Interviewer: What surface does this minibinder cover?

Designer: It lies across strands and loops of a tRNA-binding domain-containing protein from Actinomycetota, where charged side chains mix with nonpolar patches and exposed backbone. The structures are predictions, and every effect on binding is a model's judgment of the interface, not a measurement.

Interviewer: The target sequence is MADPSSPAVHPDRHHLDAASRPFDPARLPPKDEVGAAGFFALDLRVGRVTDVEAFPEARDPAWKLTVDFGPHLGTLRTSAKVTNYPAEDLLGRQVVGAVNLGRKRIAGFVSEFLVLGGLEPDGTVRLLEVDGDLAPGSVVG

The starting binder is GIAEVYLGLNKIADSLKDKKNLGAFLAGFLEYIKDMSEEEKEEAYEAFKEFVEDYFFPDEWTILN

Backbone model:
Amino acid sequence: MADPSSPAVHPDRHHLDAASRPFDPARLPPKDEVGAAGFFALDLRVGRVTDVEAFPEARDPAWKLTVDFGPHLGTLRTSAKVTNYPAEDLLGRQVVGAVNLGRKRIAGFVSEFLVLGGLEPDGTVRLLEVDGDLAPGSVVG
Amino acid sequence: GIAEVYLGLNKIADSLKDKKNLGAFLAGFLEYIKDMSEEEKEEAYEAFKEFVEDYFFPDEWTILN
Repeated sequence: MADPSSPAVHPDRHHLDAASRPFDPARLPPKDEVGAAGFFALDLRVGRVTDVEAFPEARDPAWKLTVDFGPHLGTLRTSAKVTNYPAEDLLGRQVVGAVNLGRKRIAGFVSEFLVLGGLEPDGTVRLLEVDGDLAPGSVVG
Repeated sequence: GIAEVYLGLNKIADSLKDKKNLGAFLAGFLEYIKDMSEEEKEEAYEAFKEFVEDYFFPDEWTILN
């Protein structure tokens, strides 16, 4: 019998539409080859979160993140489905971003980069981390 | 302003018996905007189109971001 006092799962936050969540590695076939040029066209950088802001307009729970990517790229903003992290855990955190995808409007907010993370099958994001304290704008490769 | 429209779209989508029923979503949206001014309707239509693209026909960026 399940222990109702076990707080491991929030029922409403774990009911995701399986047809819209192809994140289970047992069910994800490999993509076609794109060659090395496809990968090296991406501009992947380390940035540091300098601000976290609520995003109640978003359809899915999300934070608005402001991230310092150094003097050449500057400060960029994005929305990210990382409300599994409280804001204080995100402030000052190093993240990895793809910074040359263009811009994407989500619920009226303009995202300027995509923050990277591993995806659990239910869609929970586990942010990529770098080992050490790197200058904002450091290359990821 | 536009923030209230996005919150309204969220409520309409949450009320659907079938979350994938675009026709029902459209019907709810048209009822939601029926008393808005023409200027307000223009903004609401832009938010509606974005919402449909993002949440009924999501791309990989919308799913991840």

How do they meet?

Designer: Binder helix 1 faces the target loop from Pro56 to Arg59. Helix 3 reaches target Arg59 and the stretch from Lys104 to Gly108, while the C-terminal residues lie near target Lys81 and Leu114. Each variant is compared with its parent, the best design so far.

Interviewer: What does the replacement D54N do in helix 3?

Designer: It is a predicted gain, and becomes the parent. Asp54 forms a salt bridge with target Lys104; asparagine keeps a hydrogen bond there and adds one to the target's Arg105 backbone. An amide can donate as well as accept, which may suit this strand.

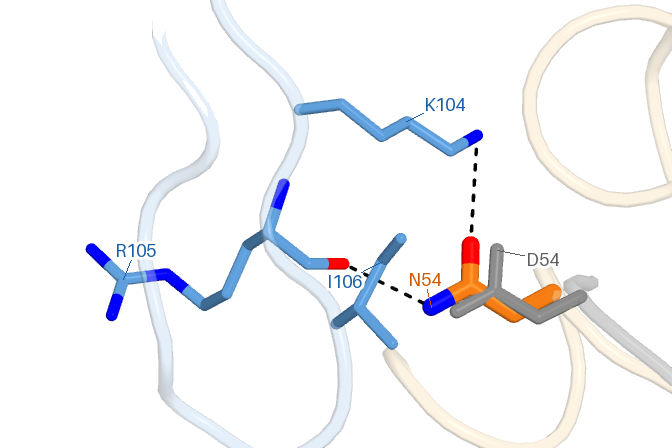
D54N beside target Lys104, Arg105 and Ile106, with the old side chain gray, the new one orange and target residues blue. Only one of the repeated predictions is pictured each time, with dashes for its possible hydrogen bonds; the description keeps to bonds found in a majority of the models.

Interviewer: And Y6F+E50D?

Designer: The calculation favors it, so both replacements carry forward. Phe6 gives up tyrosine's hydrogen bond to target Gly108 but still rests against Ala107 and Gly108. The shorter Asp50 keeps its hydrogen bonds to their backbone, and binder Asn54 now touches target Ile106. The fit may be snugger, though neither replacement can be credited alone.

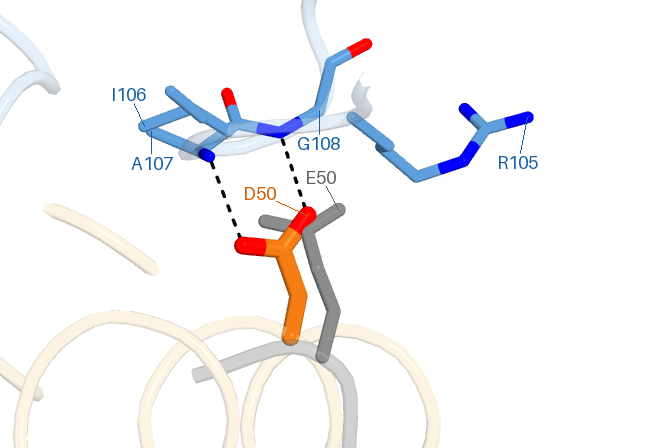
E50D with target Arg105, Ile106, Ala107 and Gly108.

Interviewer: What about A3E+F51W?

Designer: The score is about level, and the parent stays. Glu3 makes more contact with target Glu57 than alanine does, but brings like charges together, perhaps canceling any benefit. In helix 3, Trp51 lies against target Arg59 as phenylalanine does.

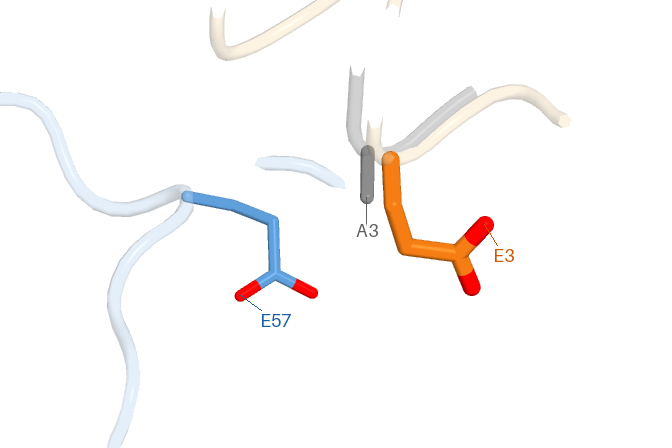
A3E next to target Glu57.

Interviewer: How does D50N+Y55P+N65F fare?

Designer: It is strongly disfavored, with no reliable binding mode predicted. In the parent, these positions hydrogen-bond to the target backbone at Ala107 and Gly108, Arg59, and Ser79, respectively. Proline could also distort helix 3, but the causes cannot be separated.

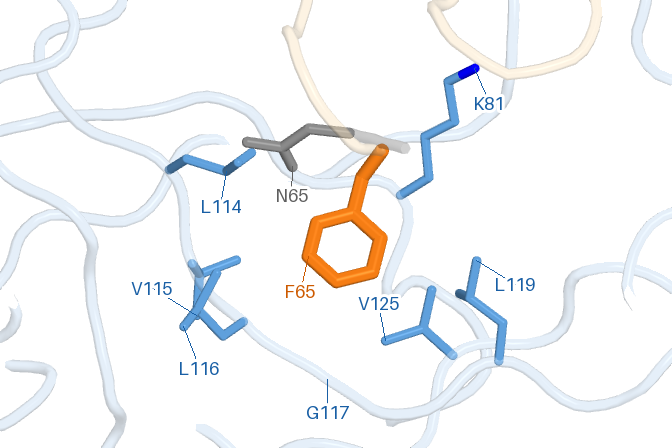
N65F near target Lys81, Leu114, Val115 and Leu119.

Interviewer: Suppose we take D50A+N54Y.

Designer: That is a large predicted loss, and the binder's placement becomes uncertain. Alanine cannot make Asp50's side-chain hydrogen bonds, and tyrosine may be too bulky where Asn54 meets target Arg105 and Ile106.

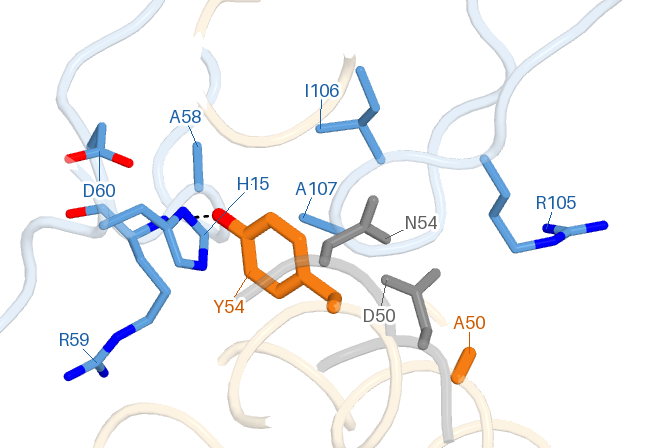
N54Y and D50A amid target Arg59, Arg105, Ile106 and Ala107.

Interviewer: What if the charges are preserved, with D50E+E60D?

Designer: It is predicted to bind more weakly. Glu50 keeps the backbone hydrogen bonds, but both it and binder Asn54 lose touch with target Ile106. In helix 4, Glu60 only grazes target Lys31, and Asp60 has no consistent partner. Extra length at 50 may loosen the packing, though it is not the only change.

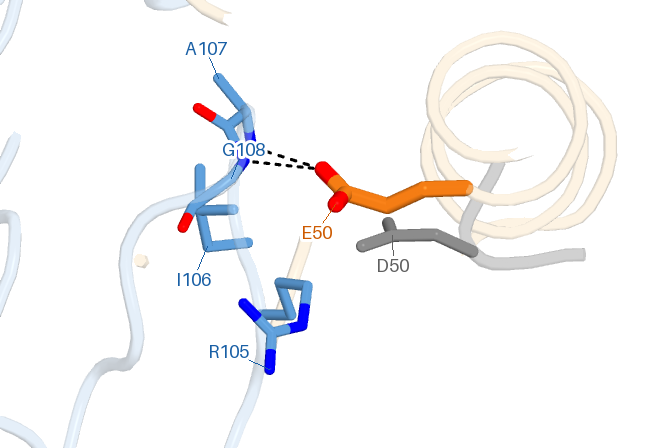
D50E alongside target Arg105 through Gly108.

Interviewer: And D50H+D59N+L64F?

Designer: It is far inferior by the score, and the model cannot place it convincingly. Histidine removes the carboxylate at 50, asparagine cannot keep binder Asp59's salt bridge to target Lys104, and phenylalanine may crowd Leu64's site against target Phe23 and Leu119. Any could contribute.

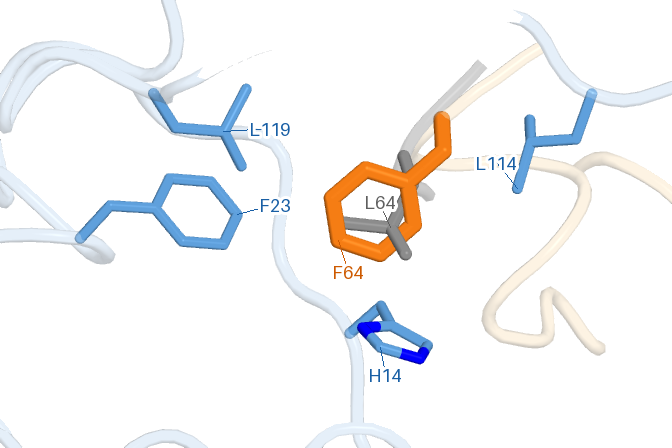
L64F with target His14, Phe23, Leu114 and Leu119.

Interviewer: What does D50F do by itself?

Designer: It is expected to hurt badly, leaving no dependable docking. Here one replacement is enough. The backbone of target Ala107 and Gly108 seems to need a hydrogen-bond acceptor, which a bulky phenyl ring cannot supply.

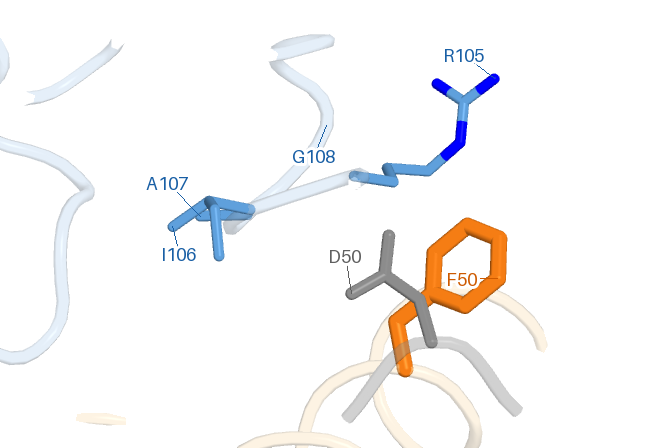
D50F by target Arg105, Ile106, Ala107 and Gly108.

Interviewer: How about D50E+T62V?

Designer: The calculation finds little difference, so the parent stands. Glu50 again holds the backbone hydrogen bonds while contact with target Ile106 goes. In helix 4, Val62 keeps threonine's hydrogen bond to target Lys81, which uses the binder's main chain and needs no hydroxyl.

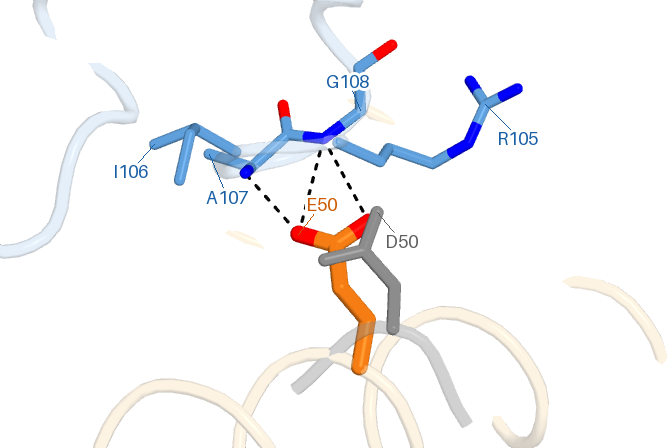
D50E facing the target stretch from Arg105 to Gly108.

Interviewer: What happens with Y55L?

Designer: Predicted binding is much weaker. Tyr55 lies against target Arg59 and hydrogen-bonds to its backbone, whereas leucine hardly reaches it. Binder Asp50 and Asn54 also lose contact with target Ile106, suggesting that tyrosine helps seat helix 3.

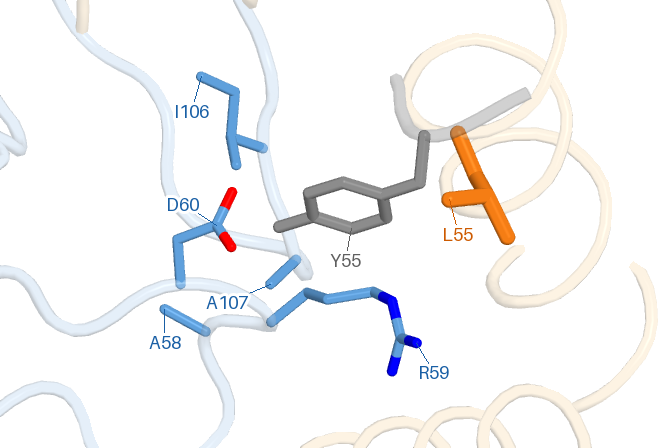
Y55L among target Ala58, Arg59, Asp60, Ile106 and Ala107.

Interviewer: And A3S+A13V+T62V?

Designer: This variant is superior by the score and becomes the parent. Ser3 hydrogen-bonds to target Glu57, offering a donor without a repelling charge. Val13, also in helix 1, leans on target Arg59, which alanine only brushes. Val62 adds nonpolar contact with target Ile106. All are plausible contributors.

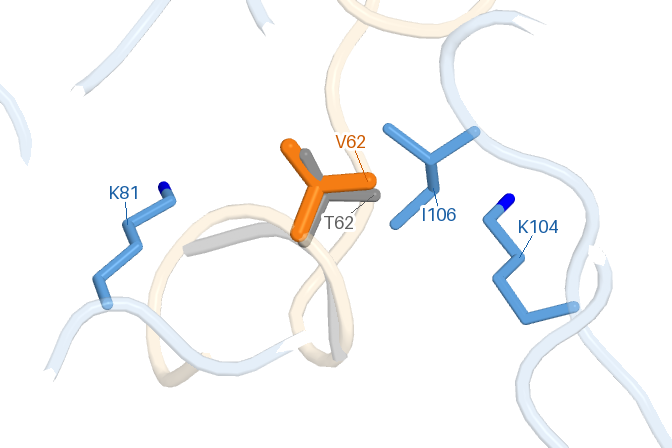
T62V with target Lys81, Lys104 and Ile106.

Interviewer: Where does V13G+L64I lead?

Designer: To tighter predicted binding, and both replacements are kept. Gly13 trades valine's packing for a main-chain hydrogen bond to target Arg59. Ile64 touches target Leu119 as well as Phe23, so its branching may suit that nonpolar patch. Binder Pro58 and Val62 also pick up target His15. The individual shares are unknown.

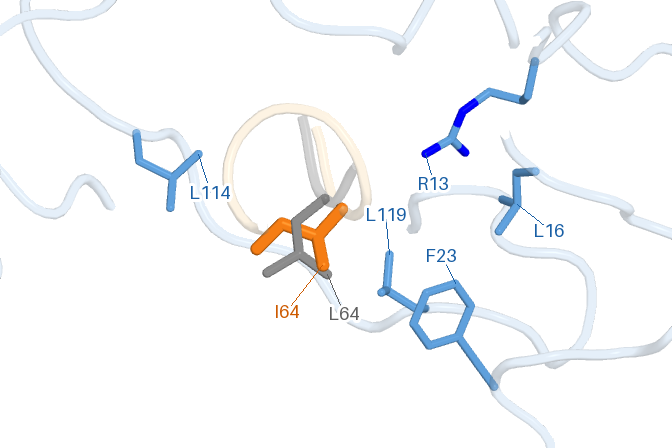
L64I near target Arg13, Leu16, Phe23, Leu114 and Leu119.

Interviewer: What about S3A+V62A+N65Y?

Designer: The calculation disfavors it. Ala3 loses the hydrogen bond to target Glu57, and Ala62 loses target Ile106 and His15. Tyr65 touches target Leu114 and Val115 but gives up asparagine's bond to the Ser79 backbone. The new contacts apparently do not compensate.

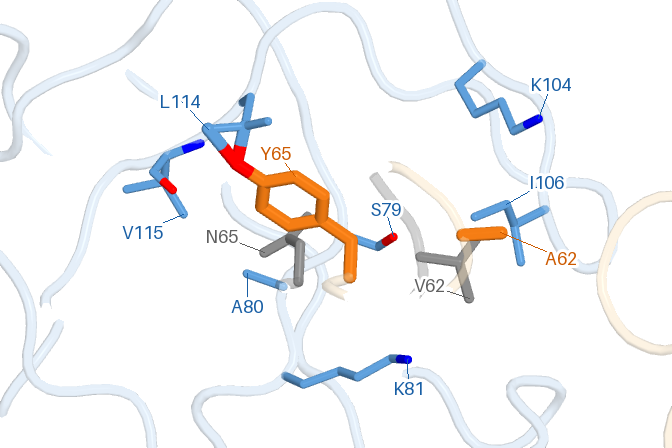
N65Y and V62A with target Ser79, Lys81, Ile106, Leu114 and Val115.

Interviewer: How does L7F+P58I+D59E compare?

Designer: It is a large predicted loss. The binder shifts, although Phe7 still meets target Pro56 and Glu59 keeps the salt bridge to target Lys104. In the binder's loop, Ile58 touches target His14 instead of His15, and binder Val62 loses its His15 hydrogen bond. Proline's rigidity may position this segment, but the larger Phe7 or Glu59 could also move it.

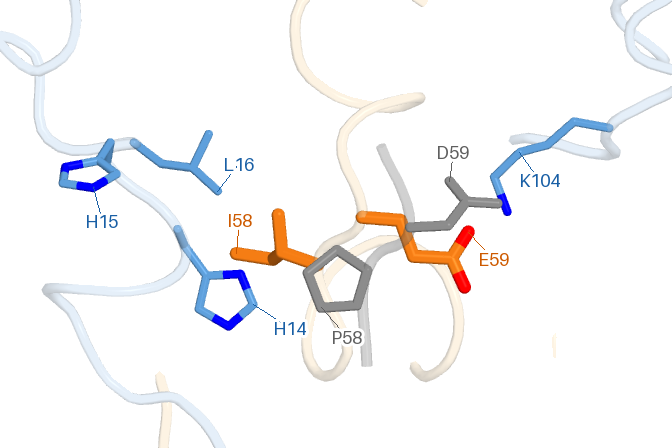
P58I and D59E beside target His14, His15, Leu16 and Lys104.

Interviewer: And F6I alone?

Designer: It is expected to hurt considerably. Isoleucine still touches target Glu57 and Ala107 but misses Gly108. Binder Asp50 loses its hydrogen bond to Gly108, and binder Asn10 loses one to target Arg59. A flat ring seems to fit this loop better than a branched chain, supporting neighboring bonds too.

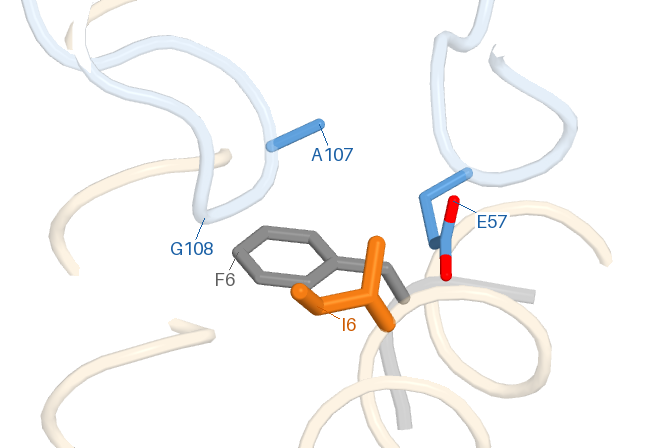
F6I against target Glu57, Ala107 and Gly108.

Interviewer: What comes of F6W+D14G+F51W?

Designer: It is far inferior by the score, with no trustworthy placement. Trp6 may be too large beside target Ala107 and Gly108, while Gly14 removes a salt bridge to target Arg59 and may weaken helix 1. Trp51 is tolerated in an earlier variant, making it a less likely cause.

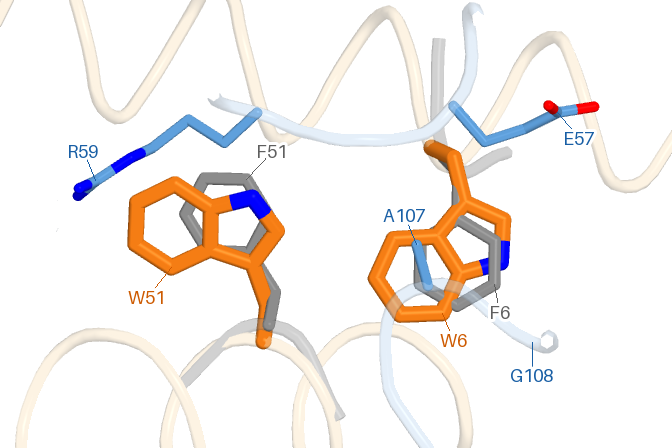
F6W and F51W with target Glu57, Arg59, Ala107 and Gly108.

Interviewer: How about D50E+P58A+I63L?

Designer: It is predicted to bind far more weakly. Glu50 keeps its backbone hydrogen bonds, but Ala58 lets go of target His15. In helix 4, Ile63 touches His15 and bonds through its main chain to target Arg13; leucine moves to target Phe23 and Lys81 instead. That rearrangement may be the main cost.

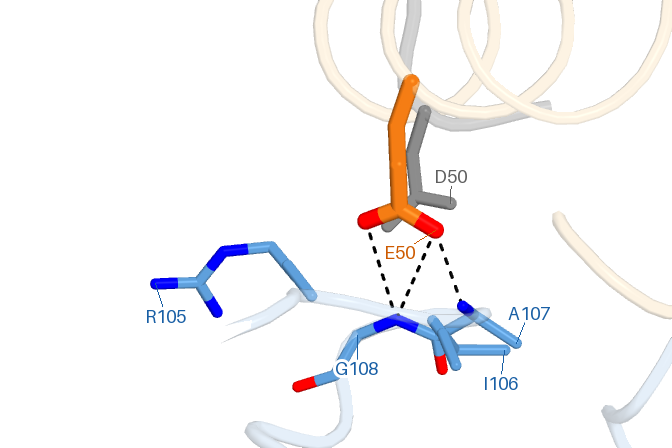
D50E near target Arg105, Ile106, Ala107 and Gly108.

Interviewer: And P58M+I63L?

Designer: The calculation strongly disfavors it, even with Asp50 intact. Met58 finds no lasting partner, Leu63 turns to target Leu16, and binder Val62 loses its bond to target His15. Every variant replacing Pro58 loses that bond, though none changes the proline alone.

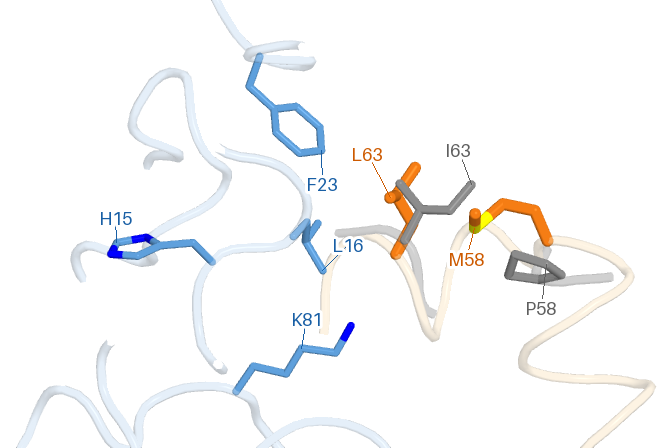
I63L and P58M with target His15, Leu16, Phe23 and Lys81.

Interviewer: Which design comes out best overall?

Designer: The one carrying A3S+Y6F+A13G+E50D+D54N+T62V+L64I. It has a confidently modelled interface and is predicted to bind far more tightly than the starting binder.

Its sequence is GISEVFLGLNKIGDSLKDKKNLGAFLAGFLEYIKDMSEEEKEEAYEAFKDFVENYFFPDEWVIIN

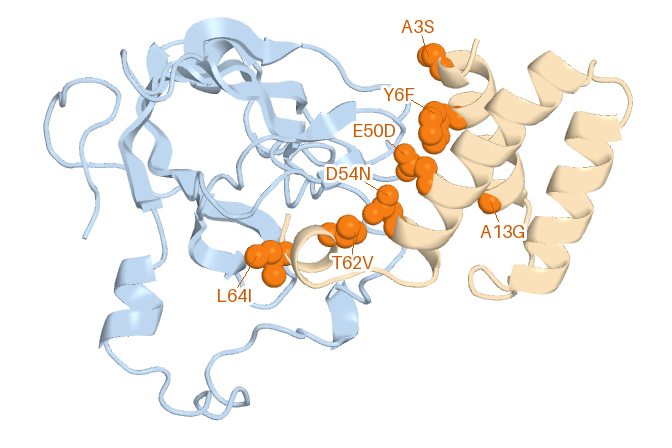
The final complex, with the target pale blue, the binder pale orange and side chains that differ from the start as orange spheres.

Interviewer: So what does this target want from a binder?

Designer: The predictions favor polar groups matched to its exposed backbone, supported by close packing. Binder position 50 prefers a carboxylate at target Ala107 and Gly108, with aspartate the safer choice and phenylalanine at 6 alongside. Asparagine at 54 suits target Lys104 and Arg105, and tyrosine at 55 suits target Arg59. The best design also keeps Asn10 and Asp14 on that arginine, and Asp59 and Trp61 on the lysine.

Evidence from combined replacements favors serine at 3, glycine at 13, nonpolar branched residues at 62 and 64, and retaining Pro58, Ile63 and Asn65. The predictions argue against losing the acid at 50, swapping the rings at 6 or 55 for branched aliphatic chains, and disturbing the binder segment that meets target His15.